Q: The most distinctive residue at this site on phosphoribosyl-AMP cyclohydrolase is a tryptophan, set in a strand amid polar loops.

The target sequence is: MSGLDPAIAARLKRNADGLVAAIAQQRGTGEVLMMAWMDDEALHRTLTTRRATYFSRSRQQYWVKGETSGHTQQVHDVRLDCDGDTILLVVDQQGAACHTGDRTCFDADALLPADS

The starting nanobody is: EVQLVESGGGLVQPGGSLRLSCAASGFEIRYHQMSWVRQAPGKGLEWIGRIGARGILKYNPSLESLVTISRDNSKNTLYLQMNSLRAEDTATYYCARGAPFDGPDYDYYGLGVWGQGTTVTVSS

Here is the predicted structure of the unmutated complex.
């Protein structure tokens, strides 16, 4: 049973797997760093520790961002979108957010070239 | 210190049952994928199955009818129930924690921390 504040838990619109999307955004610049998934426990740990904590669907385990690499996400603000199905984390990202070594997980594969 | 200690192995007759335990210390199993793996004498490692941090089970299809994985988060302990044991189930049985990673989610199923194993002998 998660320790998540029941008032917050009641506002979440979880998918079929009990998960909500979470987007990490760099504080100050607004740069979108990555997307991952949270359940109630991951959100609880994020809120109480201010260290971004996610749930890995493929590995079926929790992970604290940067715990092994040092590329941490210190959490400054946590917001829920208007539908309650997506969480925004405003973080200070140390180093690369993506396992590829890129600053963001969106850096490598453009599907539409950016306009100038 | 992170440790996994298996117990409950021993000698059992064919057709018998046995429950193995894996006591974890230095971390909380409720946050991790936990697996059972075995190695028969002179053979390679054979994955038995896993339980995810949220309780979702996956088994080796060839063993699924013979085994049940469970856990008790309050005791920080993983279990393997084995039934209808055969001589071919003689092996050293290991528990393991899923490997750490630090990046956005993608498919990878490696194992990180391992126990020392407990030996099961099924004698005819």
């Amino acid at each position: 049973m998660s320790g998540l504040d029941p008032a917050i838990a009641a506002r979440l619109k979880r998918n079929a797997d009990g998960l909500v999307a979470a987007i990490a955004q760099q504080r100050g610049t607004g740069e979108v760093l990555m997307m991952a998934w949270m359940d109630d426990e991951a959100l609880h740990r994020t809120l109480t520790t201010r260290r971004a904590t996610y749930f890995s669907r493929s590995r079926q385990q929790y992970w604290v961002k940067g715990e092994t690499s040092g590329h941490t996400q210190q959490v400054h603000d946590v917001r829920l979108d208007c539908d309650g199905d997506t969480i925004l984390l405003v973080v200070d990202q140390q180093g690369a957010a993506c396992h590829t070594g890129d600053r963001t997980c969106f850096d490598a594969d453009a599907l539409l070239p950016a306009d100038s | 210190e992170v440790q996994l200690v298996e117990s409950g192995g021993g000698l059992v007759q064919p057709g018998g049952s046995l429950r193995l335990s894996c006591a974890a210390s230095g971390f909380e199993i409720r946050y991790h994928q936990m697996s059972w793996v075995r190695q028969a004498p002179g053979k390679g490692l054979e994955w038995i199955g896993r339980i995810g941090a949220r309780g979702i089970l996956k088994y080796n299809p060839s063993l699924e009818s013979l085994v049940t994985i469970s856990r008790d988060n309050s005791k920080n302990t993983l279990y393997l129930q084995m039934n209808s044991l055969r001589a071919e189930d003689t092996a050293t049985y290991y528990c393991a924690r899923g490997a750490p990673f630090d990046g956005p989610d993608y498919d990878y199923y490696g194992l990180g921390v391992w126990g020392q194993g407990t030996t099961v002998t099924v004698s005819s």

How do they meet?

A: Both the structures and the effects on binding here are computed, not measured. With each chain numbered sequentially, binder F101 in CDR3 rests on that tryptophan, target W63. CDR1 and CDR2 form backbone hydrogen bonds with target Y62 and Q60. Each variant is made from, and compared with, the best design so far, called the template.

Q: Would swapping R to N at position 30, Y to K at position 31 and D to E at position 105 beat the template?

A: Probably not; it is predicted to fall far short, with no reliable pose. In the template, binder R30 forms a salt bridge with target E41, binder Y31 lies against target E41, R45 and Y62, and binder D105 hydrogen-bonds to target S56, R57 and S58. Lost charge, a lost ring or a longer acid could each be responsible.

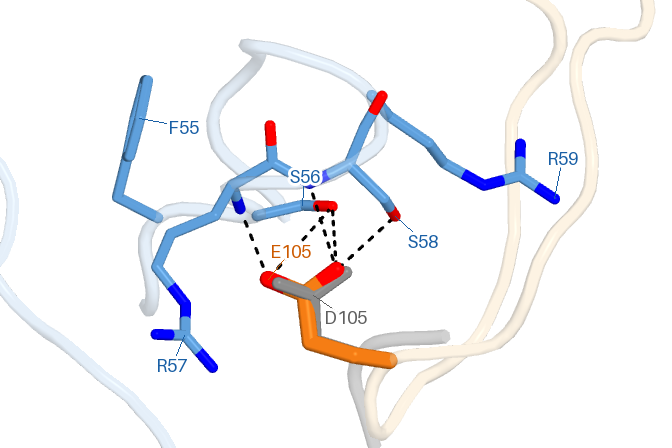
D to E at position 105 is shown near target S56, R57 and S58, with the old side chain gray, the new one orange and the target blue. Dashes in these pictures mark polar contacts in a single prediction; only those that persist from model to model count as bonds in the text.

Q: Does binding hold, rise or fall with D to F at position 102, D to N at position 107 and Y to K at position 108?

A: It likely falls sharply, and the binder cannot be placed with confidence. Binder D102 pairs with target K65 and hydrogen-bonds to target G66 and S69, which a phenyl ring cannot do. However, binder D107 grazes target S58 and binder Y108 leans on target R59, so the blame may be shared.

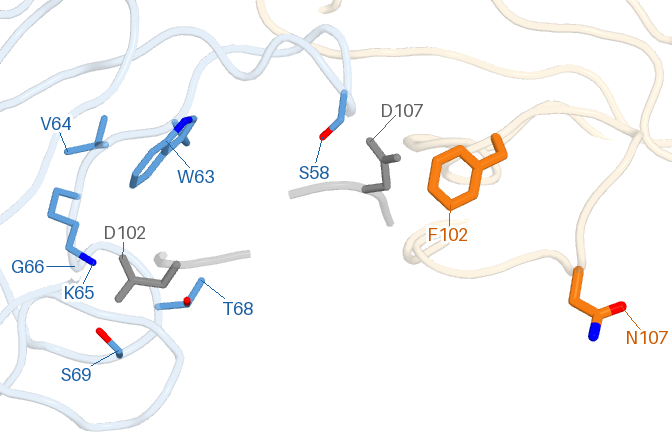
D to F at position 102 and D to N at position 107 are overlaid on the template's pose near target S58, K65 and S69.

Q: Is binding tighter or looser with Y to R at position 109?

A: Neither; it is predicted to be about the same, and the template stays. Either side chain at this CDR3 position only brushes target S58, so little seems to be at stake.

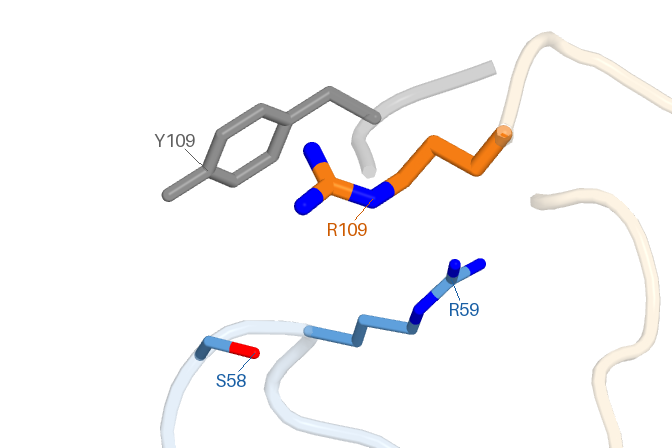
Y to R at position 109 is shown by target S58 and R59, with the old binder superimposed.

Q: Could G to H at position 98, F to I at position 101 and D to N at position 102 boost binding?

A: No, they likely reduce it greatly, leaving no dependable pose. Binder G98 scarcely reaches target Q61, but binder F101 nestles among target S56, R59, Q61 and W63. Isoleucine lacks its flat face, and binder N102 lacks the charge to pair with target K65. No single swap is isolated.

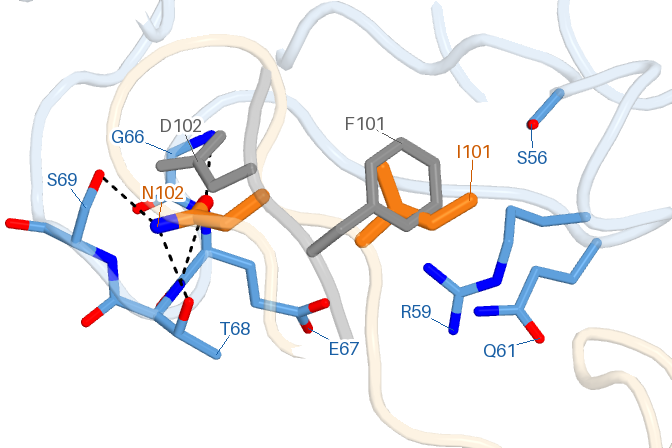
D to N at position 102 and F to I at position 101 appear near target R59, Q61, G66 and S69.

Q: If built, would a variant with Y to F at position 108 outdo the template?

A: Probably not; they are predicted to be even, so the swap is not kept. Both rings lie on target R59, and binder F108 adds a backbone hydrogen bond to it. The hydroxyl appears dispensable.

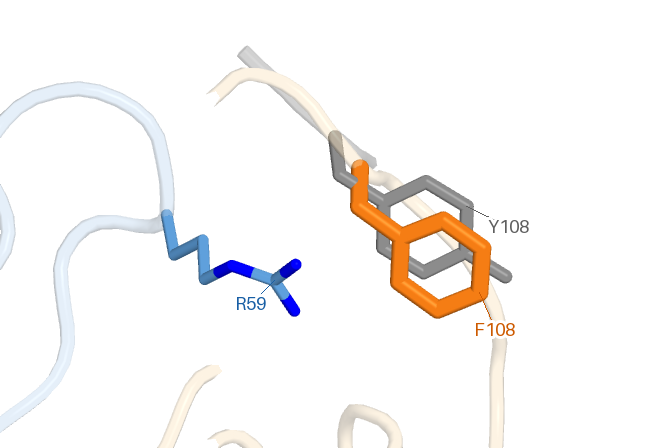
Y to F at position 108 is shown beside target R59.

Q: Is Y to F at position 106 expected to keep, gain or lose binding?

A: It is likely to keep it, and the template stands. The ring still meets target H99. A backbone hydrogen bond to target S58 goes, as does binder P104's packing against target C98 and C105, suggesting these contacts contribute little.

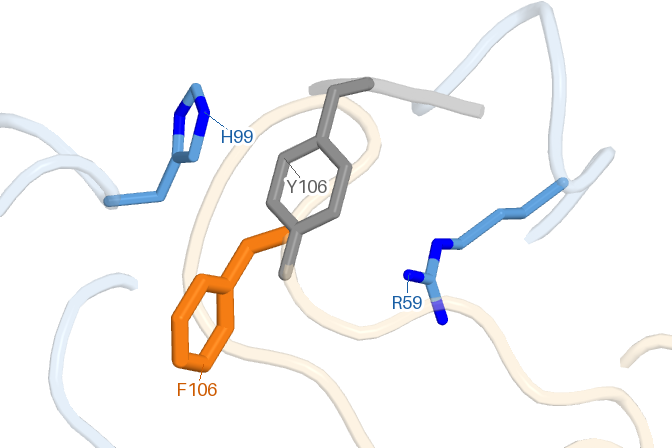
Y to F at position 106 is shown near target R59 and H99, with the old binder superimposed.

Q: Do A to Y at position 53, F to Y at position 101 and G to I at position 103 tighten or loosen binding?

A: The prediction is much looser binding, without a credible pose. Binder A53 sits against the target strand at Q60 to Y62, binder F101 against target W63, and binder G103 close to target W63, K65 and H99. Every swap adds bulk, so crowding is plausible.

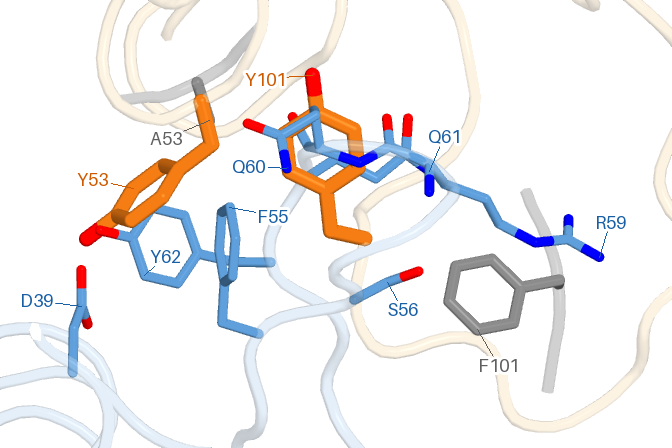
F to Y at position 101 and A to Y at position 53 are overlaid on the template's pose near target R59 to Y62.

Q: Could P to N at position 104 strengthen binding?

A: Yes, a large gain is predicted, and this variant becomes the template. Proline packs against target C98 and C105. Asparagine instead lies on target H71 and hydrogen-bonds to target K65, H71 and the A96 backbone. Its amide can both donate and accept, which probably suits these loops. Binder G103 and D102 also gain hydrogen bonds to target K65 and T68 respectively, though binder F101 loses contact with target S56 and Q61.

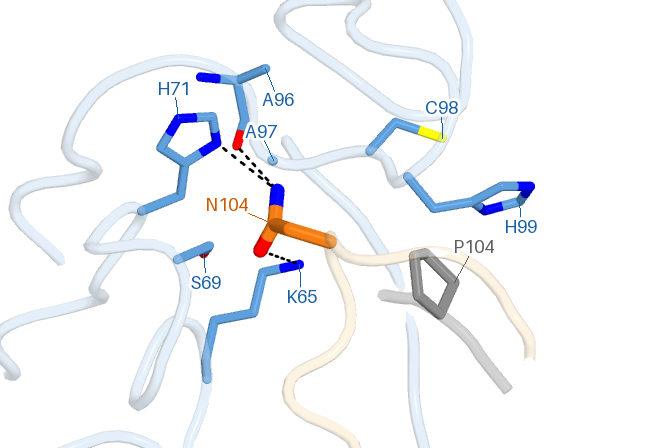
P to N at position 104 is shown among target K65, H71, A96 and C98, with the old binder superimposed.

Q: Would R to N at position 30, R to S at position 54 and I to N at position 56 improve on this template?

A: Probably not; modelled binding is far weaker and the pose uncertain. Binder R54 in CDR2 forms a salt bridge with target D39, lies on target F55 and bonds to the target D17 backbone. Serine has neither its reach nor its charge. Binder I56's packing on target Q60 may also matter, while binder R30 makes only glancing contact here.

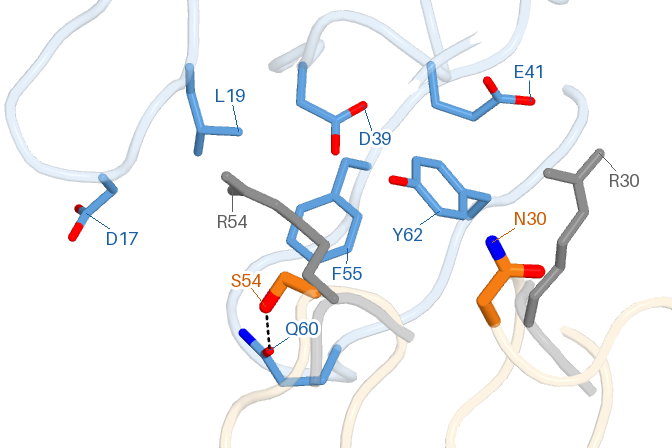
R to S at position 54 and R to N at position 30 appear near target D17, D39, E41 and F55.

Q: Should binding hold, rise or fall with H to Q at position 32, F to R at position 101 and Y to Q at position 109?

A: It is likely to fall steeply, and no trustworthy pose emerges. Binder F101 and Y109 both rest on target R59, whereas binder H32 hardly meets the target. An arginine at 101 might repel target R59, though the swaps cannot be separated.

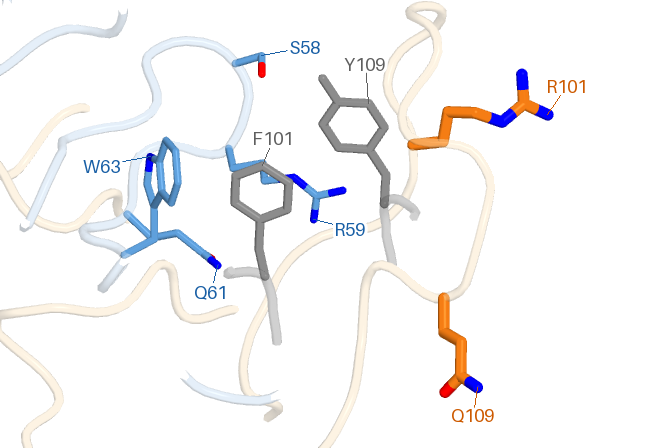
F to R at position 101 and Y to Q at position 109 are overlaid on the template's pose near target R59 and W63.

Q: Does a variant with just A to R at position 53 bind more tightly or more loosely?

A: Far more loosely, by prediction, with no clear placement. Binder A53 pairs backbone to backbone with target Q60 and touches target Y62. So close an approach probably leaves room for a methyl group but not for arginine.

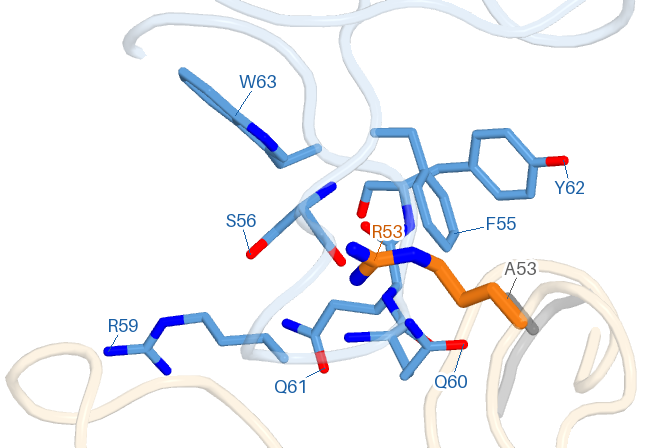
A to R at position 53 is overlaid on the template's pose near target F55, Q60 and Y62.

Q: Could H to F at position 32 boost binding?

A: Yes, it likely does, and the swap joins the template. Either ring only skims target Q60 and Q61, so direct contacts do not explain the gain. Binder Q33 gains a backbone hydrogen bond to target Q61 and binder A53 packs against that residue, so phenylalanine may help seat the neighbouring loops.

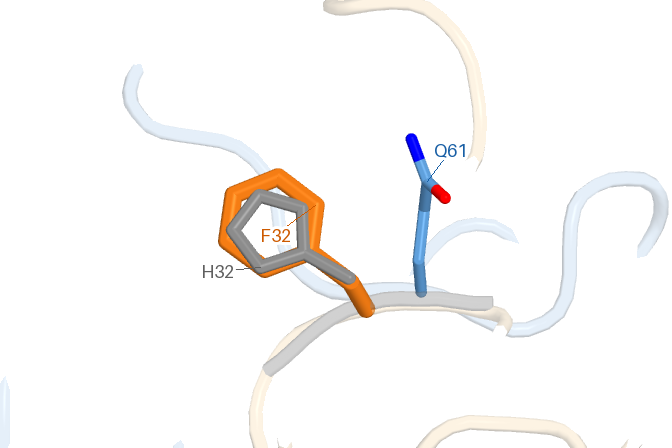
H to F at position 32 is shown beside target Q61.

Q: Would D to F at position 102, D to Q at position 107 and Y to D at position 108 beat that template?

A: Probably not; it is expected to fall far short. Binder D102's hydrogen bonds along the target loop from G66 to S69 vanish, and phenylalanine finds no lasting contact. Binder position 107 loses its backbone bond to target R59. Binder D108 does reach target K65 and S69, but the pose shifts and binder F101 leaves target W63. The new salt bridge apparently cannot compensate.

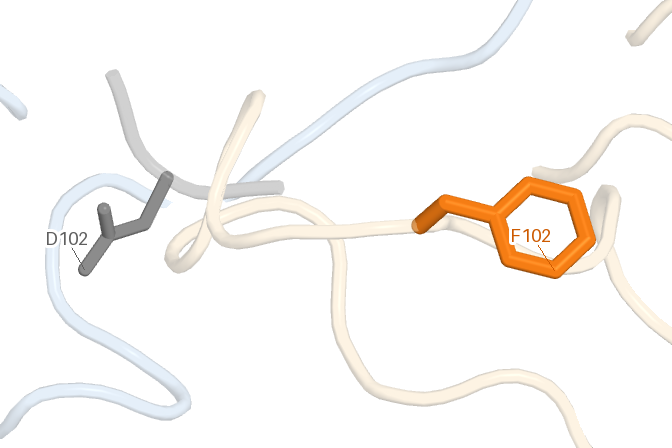
D to F at position 102 is shown with the old binder superimposed on the new pose.

Q: Is binding kept, gained or lost with F to W at position 32, Y to S at position 106 and Y to R at position 109?

A: A gain is likely, and all three swaps enter the template. The larger binder W32 now packs against target Q61, while binder S106 gives up the ring contact with target H99. Binder R109 hydrogen-bonds to target S58 despite the like charge of target R59, which the tyrosine merely grazed. That swap was neutral alone on an earlier template, so credit stays with the combination.

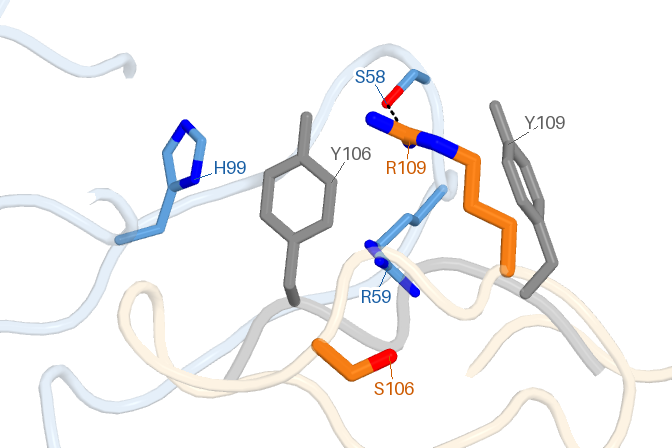
Y to R at position 109 and Y to S at position 106 appear near target S58, R59 and H99.

Q: Is binding tighter or looser with F to G at position 101?

A: Much looser in the prediction, with no convincing pose. Glycine removes the ring lying on target R59 and W63 and may make CDR3 floppier. As a lone swap, it points to binder F101 as an anchor.

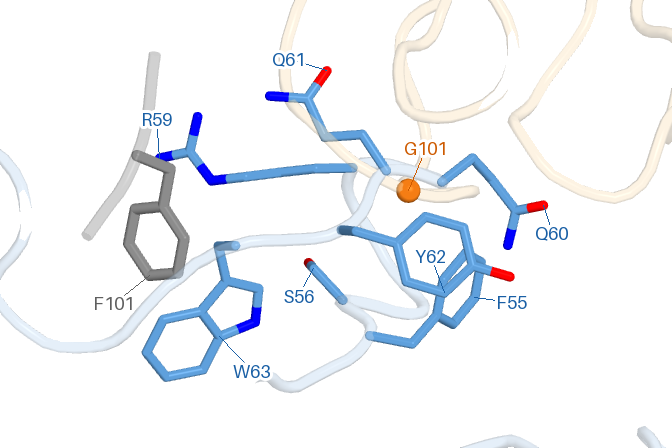
F to G at position 101 is overlaid on the template's pose near target R59, Q61 and W63.

Q: Could R to K at position 30, G to H at position 98 and G to Q at position 103 enhance binding?

A: No, a large loss is predicted. Binder K30 lacks the arginine's salt bridge to target E41, while position 98 stays marginal. Binder Q103 rests on target H99 but loses glycine's backbone bonds to target K65 and H99, and binder N104 lets go of target K65 and H71. A side chain at 103 may distort this turn, although it is not tested alone.

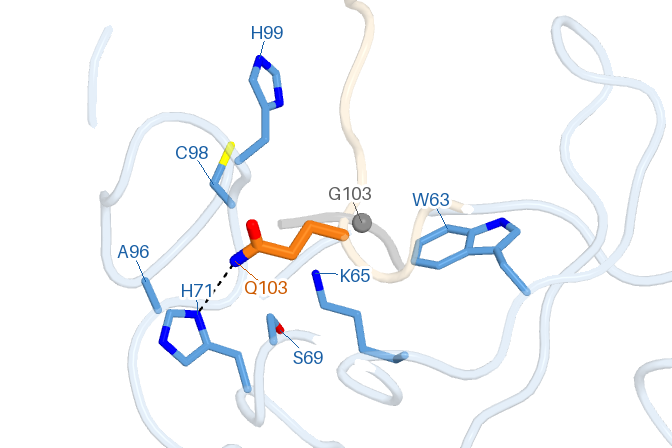
G to Q at position 103 is shown among target K65, H71 and H99.

Q: Would F to G at position 101, G to E at position 103 and R to D at position 109 surpass the template?

A: Probably not; computed binding is far worse and the pose unresolved. Removing binder F101 is already damaging alone. The other swaps may also disturb binder G103's bonds to target K65 and H99 and binder R109's bond to target S58.

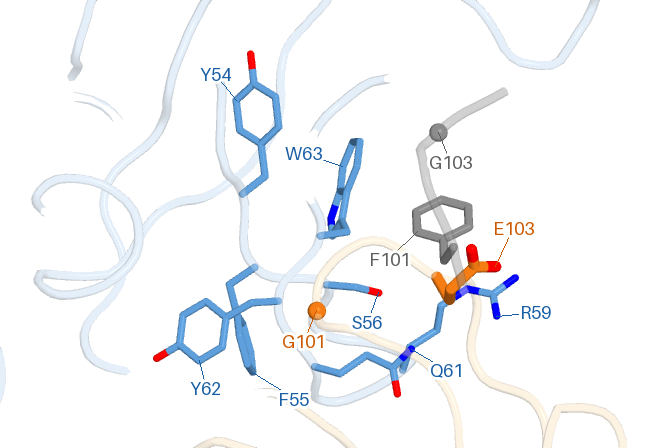
G to E at position 103 and F to G at position 101 are overlaid on the template's pose near target R59, Q61 and W63.

Q: Which design comes out best overall?

A: The one carrying W32, N104, S106 and R109, which is predicted to bind far better than the start, with a confidently modelled interface.

Its sequence is: EVQLVESGGGLVQPGGSLRLSCAASGFEIRYWQMSWVRQAPGKGLEWIGRIGARGILKYNPSLESLVTISRDNSKNTLYLQMNSLRAEDTATYYCARGAPFDGNDSDYRGLGVWGQGTTVTVSS

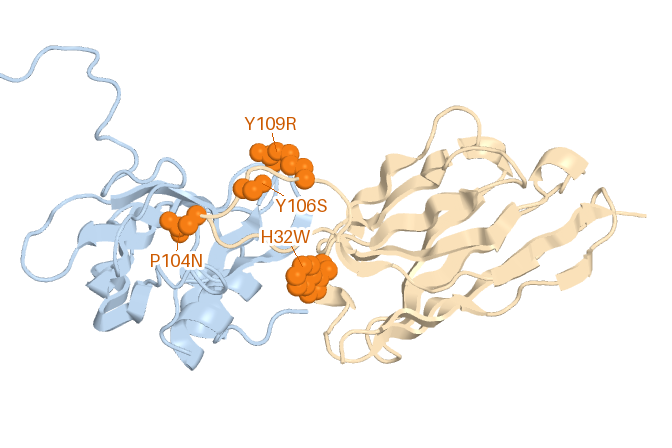
The final complex is shown with the target pale blue, the binder pale orange and side chains that differ from the start as orange spheres.

Q: What does this target want from a binder?

A: The predictions most clearly favor phenylalanine at binder position 101 against target R59 and W63, asparagine at 104 bonding to target K65, H71 and A96, a small residue at 53 beside the target strand, and a large aromatic at 32.

On evidence from combined swaps only, they also favor keeping binder D102 and G103 for hydrogen bonds to the target loops, binder R30 and Y31 at target E41, and binder R54 at target D39. Binder positions 106, 108 and 109 tolerate some change. The predictions argue against bulk at 53 or 103, a hydrophobic ring at 102 and losing the ring at 101.